The target is gliding motility lipoprotein GldH from Saprospiraceae.

Target sequence: MIRAAFIAFTFLLTLSACDRGVLVSEKWKWKDQQWINGDKKSFVMEALDTTTVYQMDIQLSHEETYKYQNLYIKTLTKYPSGKEVSSVTSLELINEDGSWAGDKGEGGRKVDIPLQHRFTFPEVGSYTWSVEPFMRVDTVEGINSLKVVCRQVKE

Starting nanobody, numbered sequentially along the chain: QVKLQESGGGLVQPGESLTLSCAVSVRISDDLSVGWYRQAPGKQREMVASIRWGGSTEYLDSVKGRFTVSRDNTKNTVKLQMNSLKPEDTAIYYCNAYDFKGDKLDEYWGQGTQVTVSS

This is the structural model for those sequences.
């Protein structure tokens, strides 16, 4: 009786953990809607193997008064080995007809943007991922929030 | 459009210094972010140093305190002063620029200059 109950309880806990698949979910908010040049937002990801496939997505919330068609970001990934890889990516915020992409939310527009559809971590260990605006202005106005989610891809 | 021409690479001994120069074909202004990348054989290209719009600088951690990036807007030149060179600094060094055309960002690269630090 007691052994059967422990086994069932343990099995239930492991099944619940596997179903989530989220490695990291981080969100930053700007009360004054200003993301300042050089303000890096970062988090750590722990890679346990080199074969599990992940995807990384961004959700950006911006004011209706945001004055650009896109937001360039610079990302930096620091590998367990100390290797650093940077990338400059455009987050496209408008449809081809010039209207805002995404849905109304958080006092403005909320846009879901895939950063990387499928990838594996090439090394086991701790990765530091960071993001900052890469615009020619000192202050990017009209940014409400940024959410970054890295999750395991299921078949 | 923007053309970049590197010079100043060469063969040096460990601990020595070298200055790389990059001639930029357009006026270096607030609309142009400039910098240096490097690539060793069989490795990915990595940012070494950059000057952002507004003049702030950024460095690869392994070169902080040894390398200094600067620009002379009147001479349209970007420089990389490399002090205390190590064999690990051996690579092709590329000058790079980011230029906004309206809301679109254009990316430019030079041909590269070889820096070799003997072991």
């Amino acid at each position: 009786m007691i052994r059967a109950a422990f086994i069932a309880f343990t099995f239930l806990l492991t099944l619940s953990a596997c179903d989530r698949g989220v490695l990291v979910s981080e969100k930053w908010k700007w009360k004054d809607q200003q993301w300042i040049n050089g303000d890096k937002k970062s988090f750590v990801m722990e890679a346990l193997d080199t074969t599990t496939v992940y995807q990384m997505d961004i959700q950006l919330s911006h004011e209706e008064t945001y004055k650009y068609q896109n937001l360039y970001i610079k990302t930096l990934t620091k590998y367990p080995s100390g290797k650093e890889v940077s990338s400059v990516t455009s987050l496209e915020l408008i449809n081809e007809d010039g209207s805002w992409a995404g849905d109304k939310g958080e006092g403005g527009r909320k846009v879901d943007i895939p950063l990387q559809h499928r990838f594996t971590f090439p090394e086991v260990g701790s990765y530091t991922w960071s993001v900052e605006p890469f615009m020619r202005v000192d202050t990017v106005e009209g940014i409400n929030s940024l959410k970054v989610v890295c999750r395991q891809v299921k078949e | 459009q923007v053309k970049l021409q590197e010079s100043g690479g060469g063969l040096v001994q460990p601990g020595e210094s070298l200055t790389l120069s990059c001639a930029v074909s357009v006026r270096i202004s607030d609309d142009l972010s400039v910098g240096w990348y490097r690539q060793a054989p069989g490795k990915q290209r990595e940012m070494v140093a950059s000057i952002r719009w507004g003049g702030s600088t950024e460095y690869l951690d392994s070169v902080k305190g040894r390398f200094t990036v600067s620009r002379d807007n009147t001479k349209n030149t970007v420089k990389l002063q490399m002090n205390s060179l190590k064999p690990e600094d051996t690579a092709i060094y590329y000058c790079n620029a980011y230029d906004f055309k309206g809301d679109k960002l254009d990316e430019y690269w030079g041909q590269g200059t070889q820096v070799t630090v003997s072991s």

All structures and outcomes here are computed predictions, untested by experiment.

## Trial 1: G102S and L105K

Both mutations lie in the nanobody's CDR3. Gly102 grazes target Arg136, while Leu105 rests against target Tyr72 and Phe134 and hydrogen-bonds to Tyr72 through its backbone.

Carrying G102S and L105K, the binder is predicted to attach far less firmly than the starting design, which remains the running best. No reliable pose emerges. Lysine may be costly because it brings a charge to an aromatic patch suited to leucine.

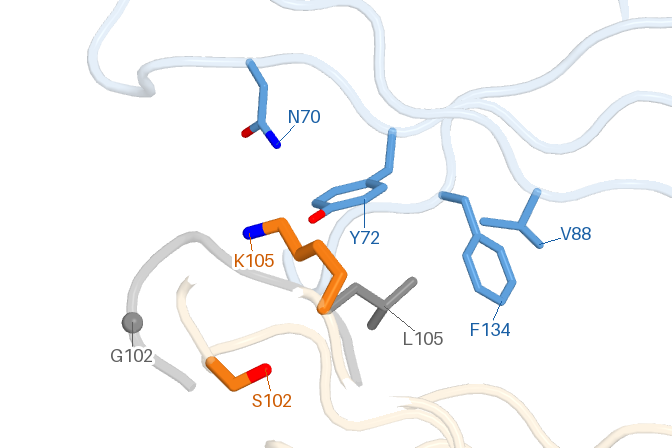
L105K and G102S laid onto the earlier pose near target Tyr72 and Phe134, with old side chains gray, new ones orange and target residues blue. Throughout, dashed lines are the polar contacts of just the one model drawn; some don't hold up in repeat predictions, and the text doesn't count them.

## Trial 2: D31E, S33T and G102A

Binder Asp31 (CDR1) and Gly102 (CDR3) brush target Arg136, and Ser33 (CDR1) brushes target Phe134.

The variant's predicted binding falls far short of the running best, and its placement is uncertain. Such faint contacts do not explain the drop, though replacing glycine could restrict the loop's shape.

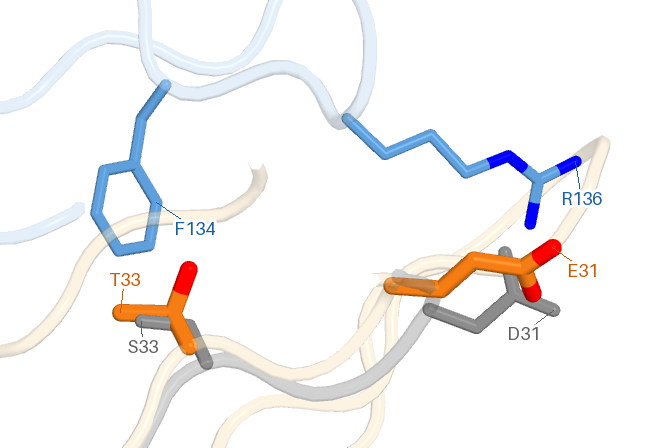
D31E and S33T overlaid on the earlier pose beside target Phe134 and Arg136.

## Trial 3: R52M and K104L

Binder Arg52, in CDR2, forms a salt bridge with target Glu132, hydrogen-bonds to Asn37 and the Pro133 backbone, and leans on Phe134. Binder Lys104, in CDR3, only skims target Tyr72.

The computed outcome for this pair, against the running best, is a large loss, with no dependable pose. Methionine is long but lacks arginine's charge and hydrogen-bond donors, making it the likelier cause.

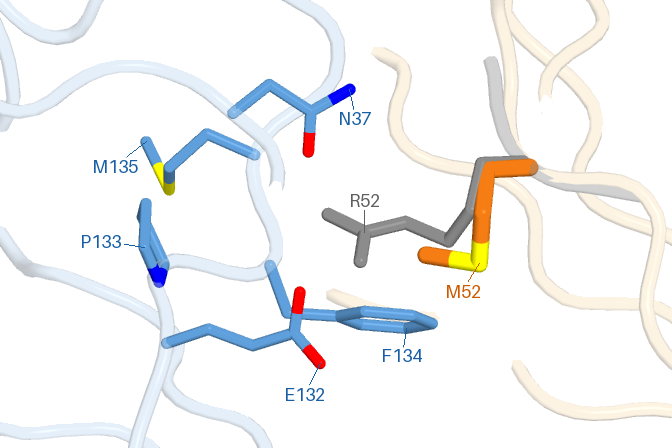
R52M overlaid on the earlier pose near target Asn37, Glu132, Pro133 and Phe134.

## Trial 4: R52Q and F100Y

Binder Arg52, the partner of target Glu132, becomes glutamine. Binder Phe100, which nestles against target Tyr72, Met135 and Arg136 from CDR3, becomes tyrosine.

This variant is predicted to be strongly affinity-lowering, and its position on the target is unresolved. Glutamine cannot form a salt bridge, and tyrosine's hydroxyl may fit poorly. Either could be responsible.

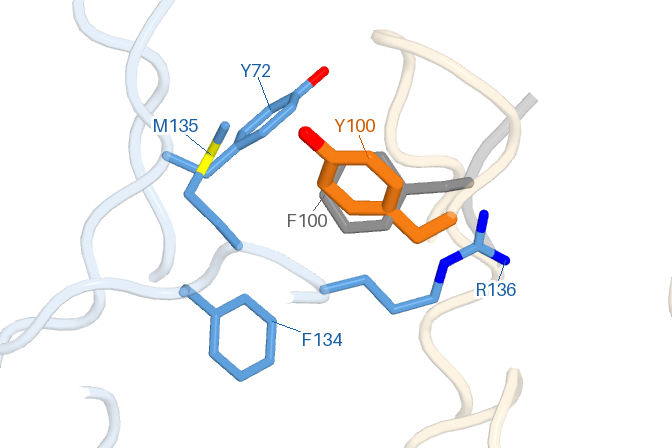
F100Y with target Tyr72, Phe134, Met135 and Arg136.

## Trial 5: R52K and Y98N

Binder Arg52 bonds to target Asn37, Glu132 and Pro133, while Tyr98, in CDR3, lies against target Val88 and Phe134.

In the prediction, R52K with Y98N seems to diminish affinity sharply, leaving no trustworthy pose. Lysine keeps the charge but lacks the flat guanidinium group that can reach several partners at once. Asparagine also gives up nonpolar surface, so arginine's contribution is not isolated.

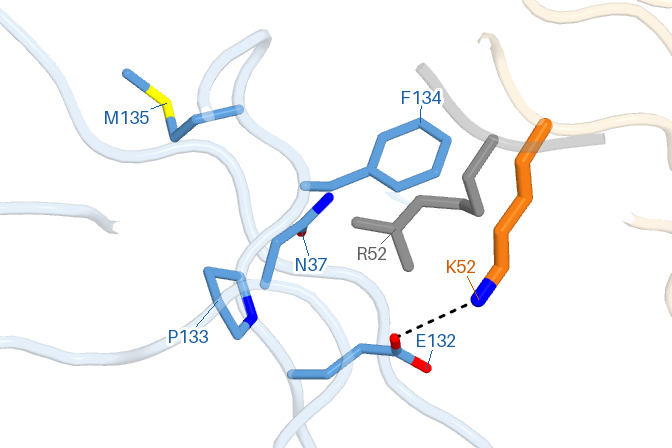
R52K with target Asn37, Glu132, Pro133 and Phe134.

## Trial 6: K101G and D103R

In the binder's CDR3, Lys101 has no lasting hold on the target, and Asp103 lightly touches target Tyr68, Gln69, Asn70 and Tyr72.

With these mutations, the binder is expected to attach much less firmly, and it cannot be placed reliably. The contacts offer little explanation, although a new glycine and a charge reversal might disturb the loop.

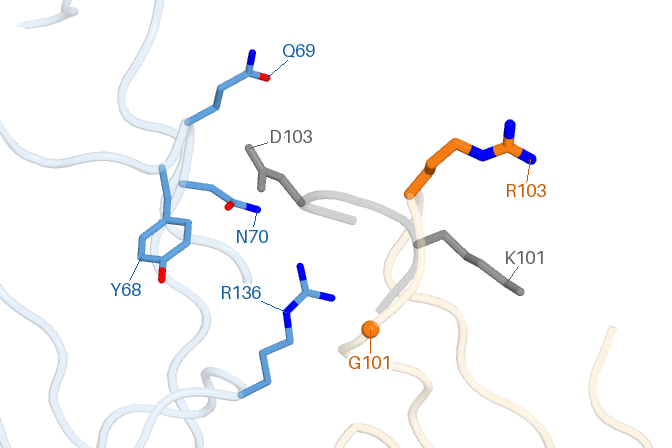
D103R and K101G overlaid on the earlier pose near target Tyr68, Gln69, Asn70 and Arg136.

## Trial 7: D31K, Y98M and K104W

Binder Asp31 grazes target Arg136, Tyr98 covers target Val88 and Phe134, and Lys104 skims target Tyr72.

The variant's modelled binding outperforms the running best, and all three mutations carry forward. Trp104 settles against target Gln69, Asn70 and Glu92. Lys31 lies along target Arg136 and hydrogen-bonds to it through the backbone, while binder Asp99 gains a salt bridge to the same arginine. Met98 keeps only the Phe134 contact. The broad tryptophan ring and the closer hold on Arg136 plausibly help, but the credit cannot be divided.

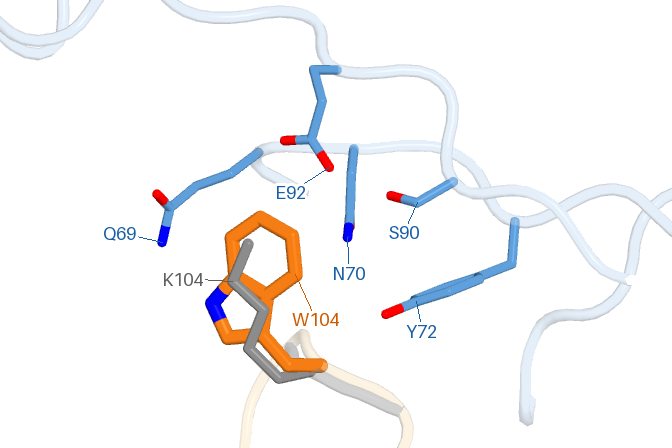
K104W with target Gln69, Asn70, Tyr72 and Glu92.

## Trial 8: K31L and L32F

In CDR1, binder Lys31 touches target Arg136 and bonds to it through the backbone. Neighbouring Leu32 makes no consistent contact.

Relative to the running best, the predicted outcome is a gain, and both mutations are kept. Phe32 reaches target Phe134, Met135 and Arg136. Leu31 only brushes Arg136, but binder Asp30 now makes a backbone hydrogen bond to it. Binder Trp53 trades target Phe134 and Met135 for Val137 and Asp138. The new ring probably fills space that leucine left unused, and removing a positive charge beside Arg136 may also help.

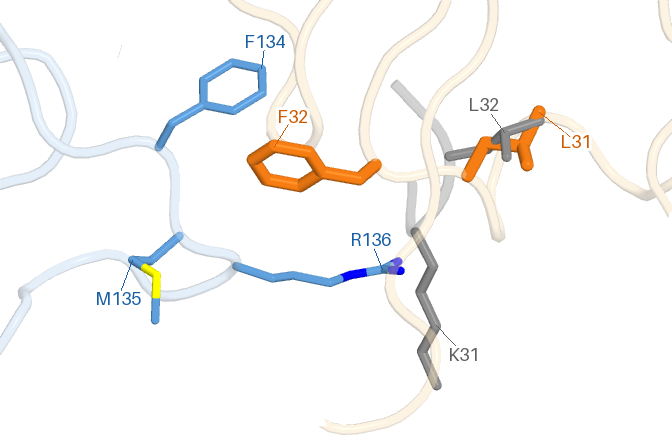
L32F and K31L with target Phe134, Met135 and Arg136.

## Trial 9: D99Y, D103I and W104L

In the binder's CDR3, Asp99 pairs with target Arg136, the Asp103 backbone bonds to target Asn70, and Trp104 rests on target Asn70 and Glu92.

The variant is computed to be strongly affinity-lowering and is set aside. No convincing pose forms, perhaps because tyrosine cannot supply the salt bridge and leucine covers less surface than tryptophan.

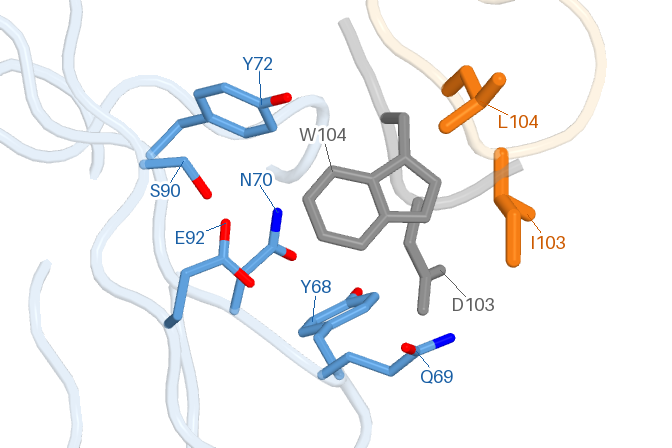
D103I and W104L overlaid on the earlier pose near target Gln69, Asn70 and Glu92.

## Trial 10: R52A and E58Q

These CDR2 positions face a cluster of charges. Binder Arg52 pairs with target Glu132, near the like-charged Lys74. Binder Glu58 pairs with target Lys40 and Lys74, near the like-charged Glu132.

The pair seems to diminish predicted affinity greatly, and the docking becomes uncertain. Neutralizing both residues removes some repulsion, but the lost salt bridges and hydrogen bonds probably matter more.

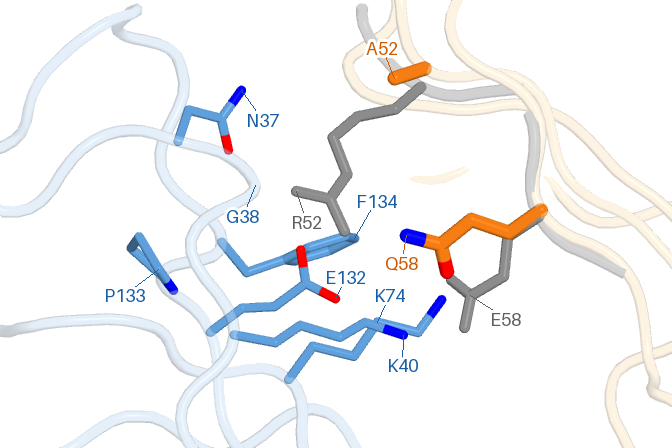
R52A and E58Q overlaid on the earlier pose near target Lys40, Lys74 and Glu132.

## Trial 11: F32D and W53I

Binder Phe32 sits against target Phe134, Met135 and Arg136, and Trp53, in CDR2, against target Arg136, Val137 and Asp138.

Carrying both mutations, the binder is predicted to hold on far less firmly. Asp32 only grazes Arg136, and Ile53 loses steady contact. Binder Asp30 loses its bond to Arg136, and Arg52 its bond to target Asn37. New backbone-mediated bonds, from binder Arg52 to target Met135 and binder Phe100 to Arg136, apparently cannot compensate. This loop seems to favor broad rings, even though aspartate complements arginine's charge.

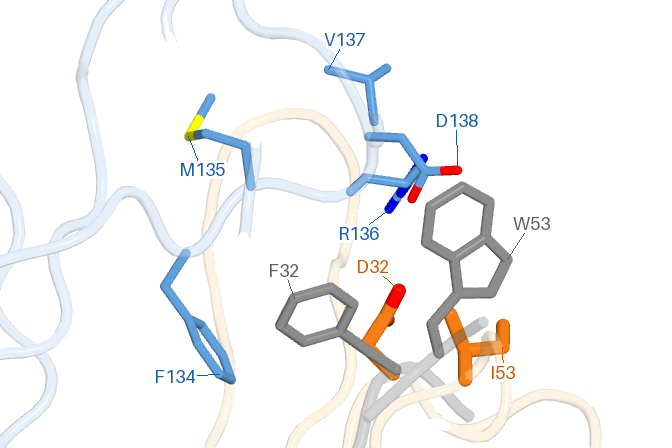
F32D and W53I with the target stretch from Phe134 to Asp138.

## Trial 12: W53Y and F100M

Binder Trp53 covers target Arg136 through Asp138, and Phe100 meets target Tyr72, Met135 and Arg136.

The variant's computed binding badly underperforms the running best, with no clear pose. Tyrosine is smaller than tryptophan and methionine has no ring, so the flat surfaces around Arg136 may depend on shape as well as hydrophobicity.

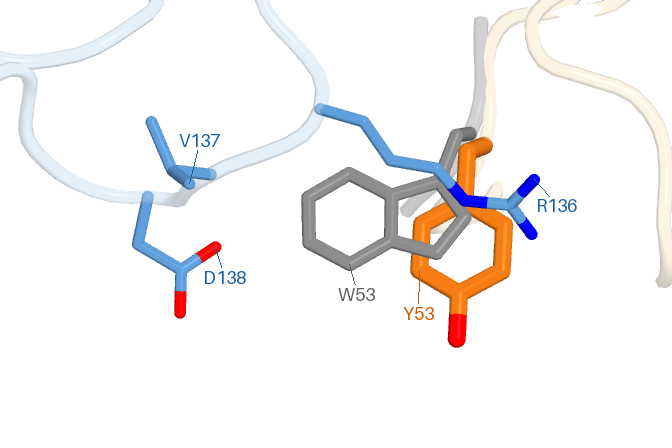
W53Y overlaid on the earlier pose beside target Arg136, Val137 and Asp138.

## Trial 13: F32I and E58L

Binder Phe32 lies along target Phe134 through Arg136, while Glu58 forms salt bridges with target Lys40 and Lys74.

Compared with the running best, the modelled outcome is a heavy loss, and no reliable placement is found. Isoleucine may fall short of the loop, as Leu32 did, and leucine at 58 would leave the target lysines without their partner.

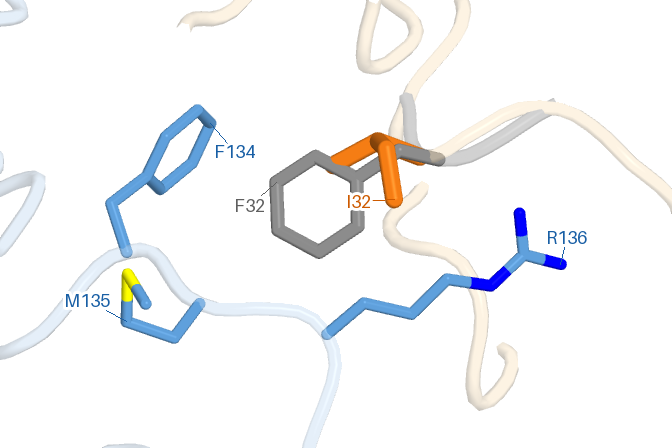
F32I overlaid on the earlier pose near target Phe134, Met135 and Arg136.

## Trial 14: F100Y and L105V

Binder Phe100 and Leu105 both touch target Tyr72. Phe100 also meets target Met135 and Arg136, and Leu105 meets target Phe134.

This variant is predicted to be markedly affinity-lowering, with its pose in doubt. That such modest changes fare so poorly suggests a snug fit, with little tolerance for an added hydroxyl, a shorter side chain, or both.

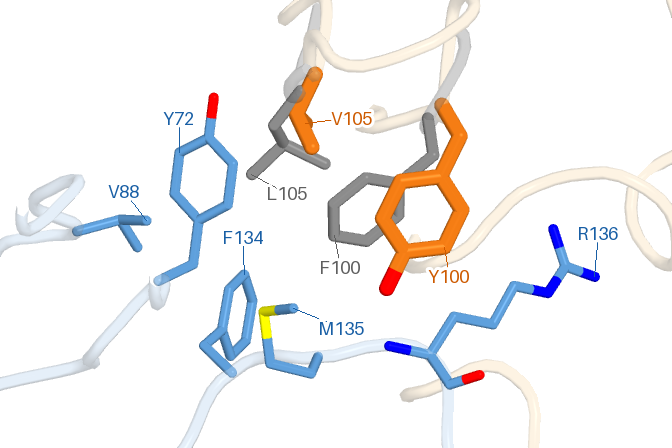
F100Y and L105V overlaid on the earlier pose near target Tyr72, Phe134 and Arg136.

## Trial 15: E58Q, D99Y and D103Q

Binder Glu58 pairs with target Lys40 and Lys74, Asp99 pairs with target Arg136, and Asp103 bonds through its backbone to target Asn70.

Together the mutations seem to cut predicted affinity steeply, and no credible pose remains. Glutamine could keep the backbone bond at 103, so the missing salt bridges at 58 and 99 are the more obvious suspects.

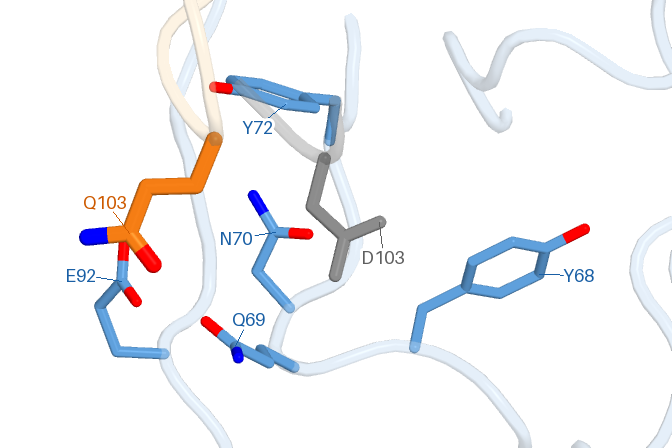
D103Q with target Tyr68, Gln69, Asn70 and Tyr72.

## Trial 16: D103R and L105I

The backbone of binder Asp103 bonds to target Asn70. Binder Leu105 bonds likewise to target Tyr72 and leans on Tyr72 and Phe134.

With this pair, the binder is expected to attach far less firmly, and its orientation is unsettled. Isoleucine branches nearer the backbone than leucine and may fit worse. D103R also appeared in trial 6, however, so the charge reversal could be enough.

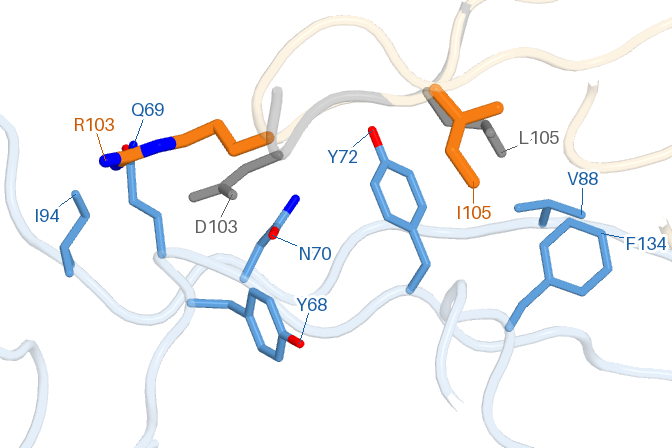
D103R and L105I overlaid on the earlier pose near target Asn70, Tyr72 and Phe134.

## Trial 17: G54R and M98Y

Binder Gly54, in CDR2, has no persistent target contact. Binder Met98, which touches target Phe134, returns to its original tyrosine.

The variant's predicted binding surpasses the running best, and both mutations are retained. Arg54 forms a salt bridge with target Asp138, and Tyr98 again spans target Val88 and Phe134. Binder Trp53 exchanges Asp138 for target Asn37, and binder Asp103 loses its bond to target Asn70. The added charge pair and wider packing probably outweigh that loss, though neither mutation is tested alone.

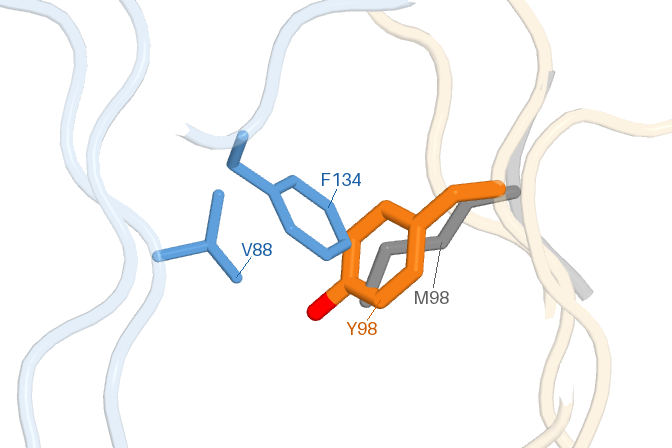
M98Y with target Val88 and Phe134.

## Trial 18: W53F and R54K

Binder Trp53 contacts target Asn37, Arg136 and Val137, and Arg54 pairs with target Asp138.

Against the running best, the computed outcome is a loss, though milder than the earlier ones, and the pair is dropped. Phe53 keeps Arg136 and Val137 but misses Asn37, Lys54 only brushes Asp138, and binder Trp104 loses target Gln69. The smaller ring and shorter basic side chain seem to keep the chemistry without the reach.

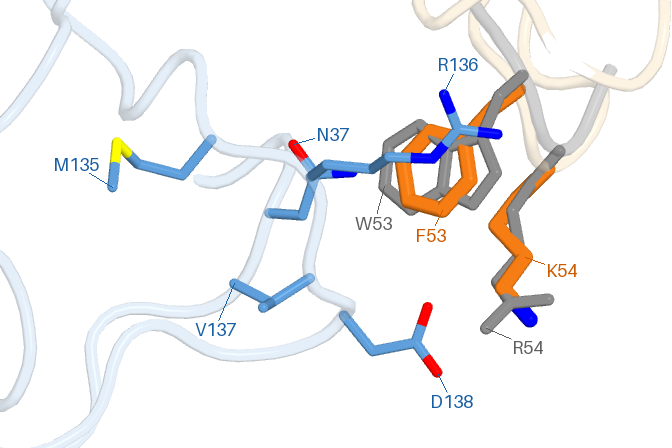
W53F and R54K with target Asn37, Arg136, Val137 and Asp138.

## What the target wants

The best design comes from trial 17 and differs from the start by D31L, L32F, G54R and K104W. It is predicted to bind far better than the start, with a confidently modelled interface.

Final sequence: QVKLQESGGGLVQPGESLTLSCAVSVRISDLFSVGWYRQAPGKQREMVASIRWRGSTEYLDSVKGRFTVSRDNTKNTVKLQMNSLKPEDTAIYYCNAYDFKGDWLDEYWGQGTQVTVSS

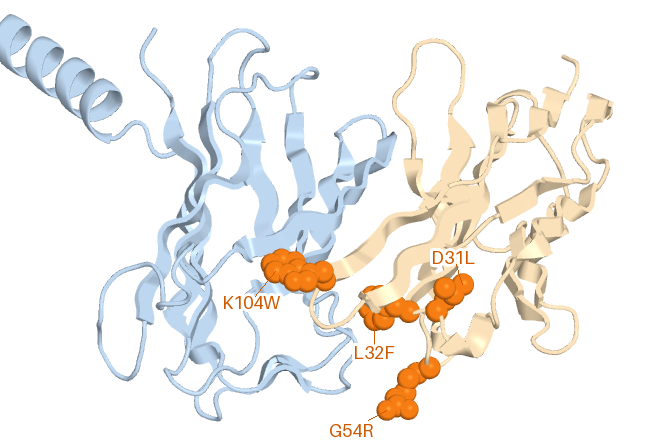
The final complex, with the target pale blue, the binder pale orange and side chains that differ from the start as orange spheres.

The predictions favor large nonpolar side chains around the target's Phe134 to Val137 loop and nearby Tyr72 and Val88. The binder supplies Phe32, Trp53, Tyr98, Phe100 and Leu105 there, with Trp104 covering target Gln69 and Asn70. Position 98 also accommodates methionine, and position 31 either lysine or leucine.

They also favor matched charges: binder Arg52 with target Glu132, Arg54 with Asp138, Glu58 with Lys40 and Lys74, and Asp99 with Arg136. Target Arg136 additionally bonds to the backbone of binder Ser29 and Asp30. In the framework, whose residues go unmutated, binder Asp61 pairs with target Lys78, Gln44 bonds to Lys83, and Leu60 and Asp61 rest against Glu84.

Every trial combines mutations, so single-position preferences remain inferences. Still, the predictions argue against replacing Arg52, neutralizing the paired acids, shrinking the rings at 32, 53, 100 and 104, or altering Gly102, Asp103 and Leu105. They favor keeping that core and placing larger side chains at underused positions beside it.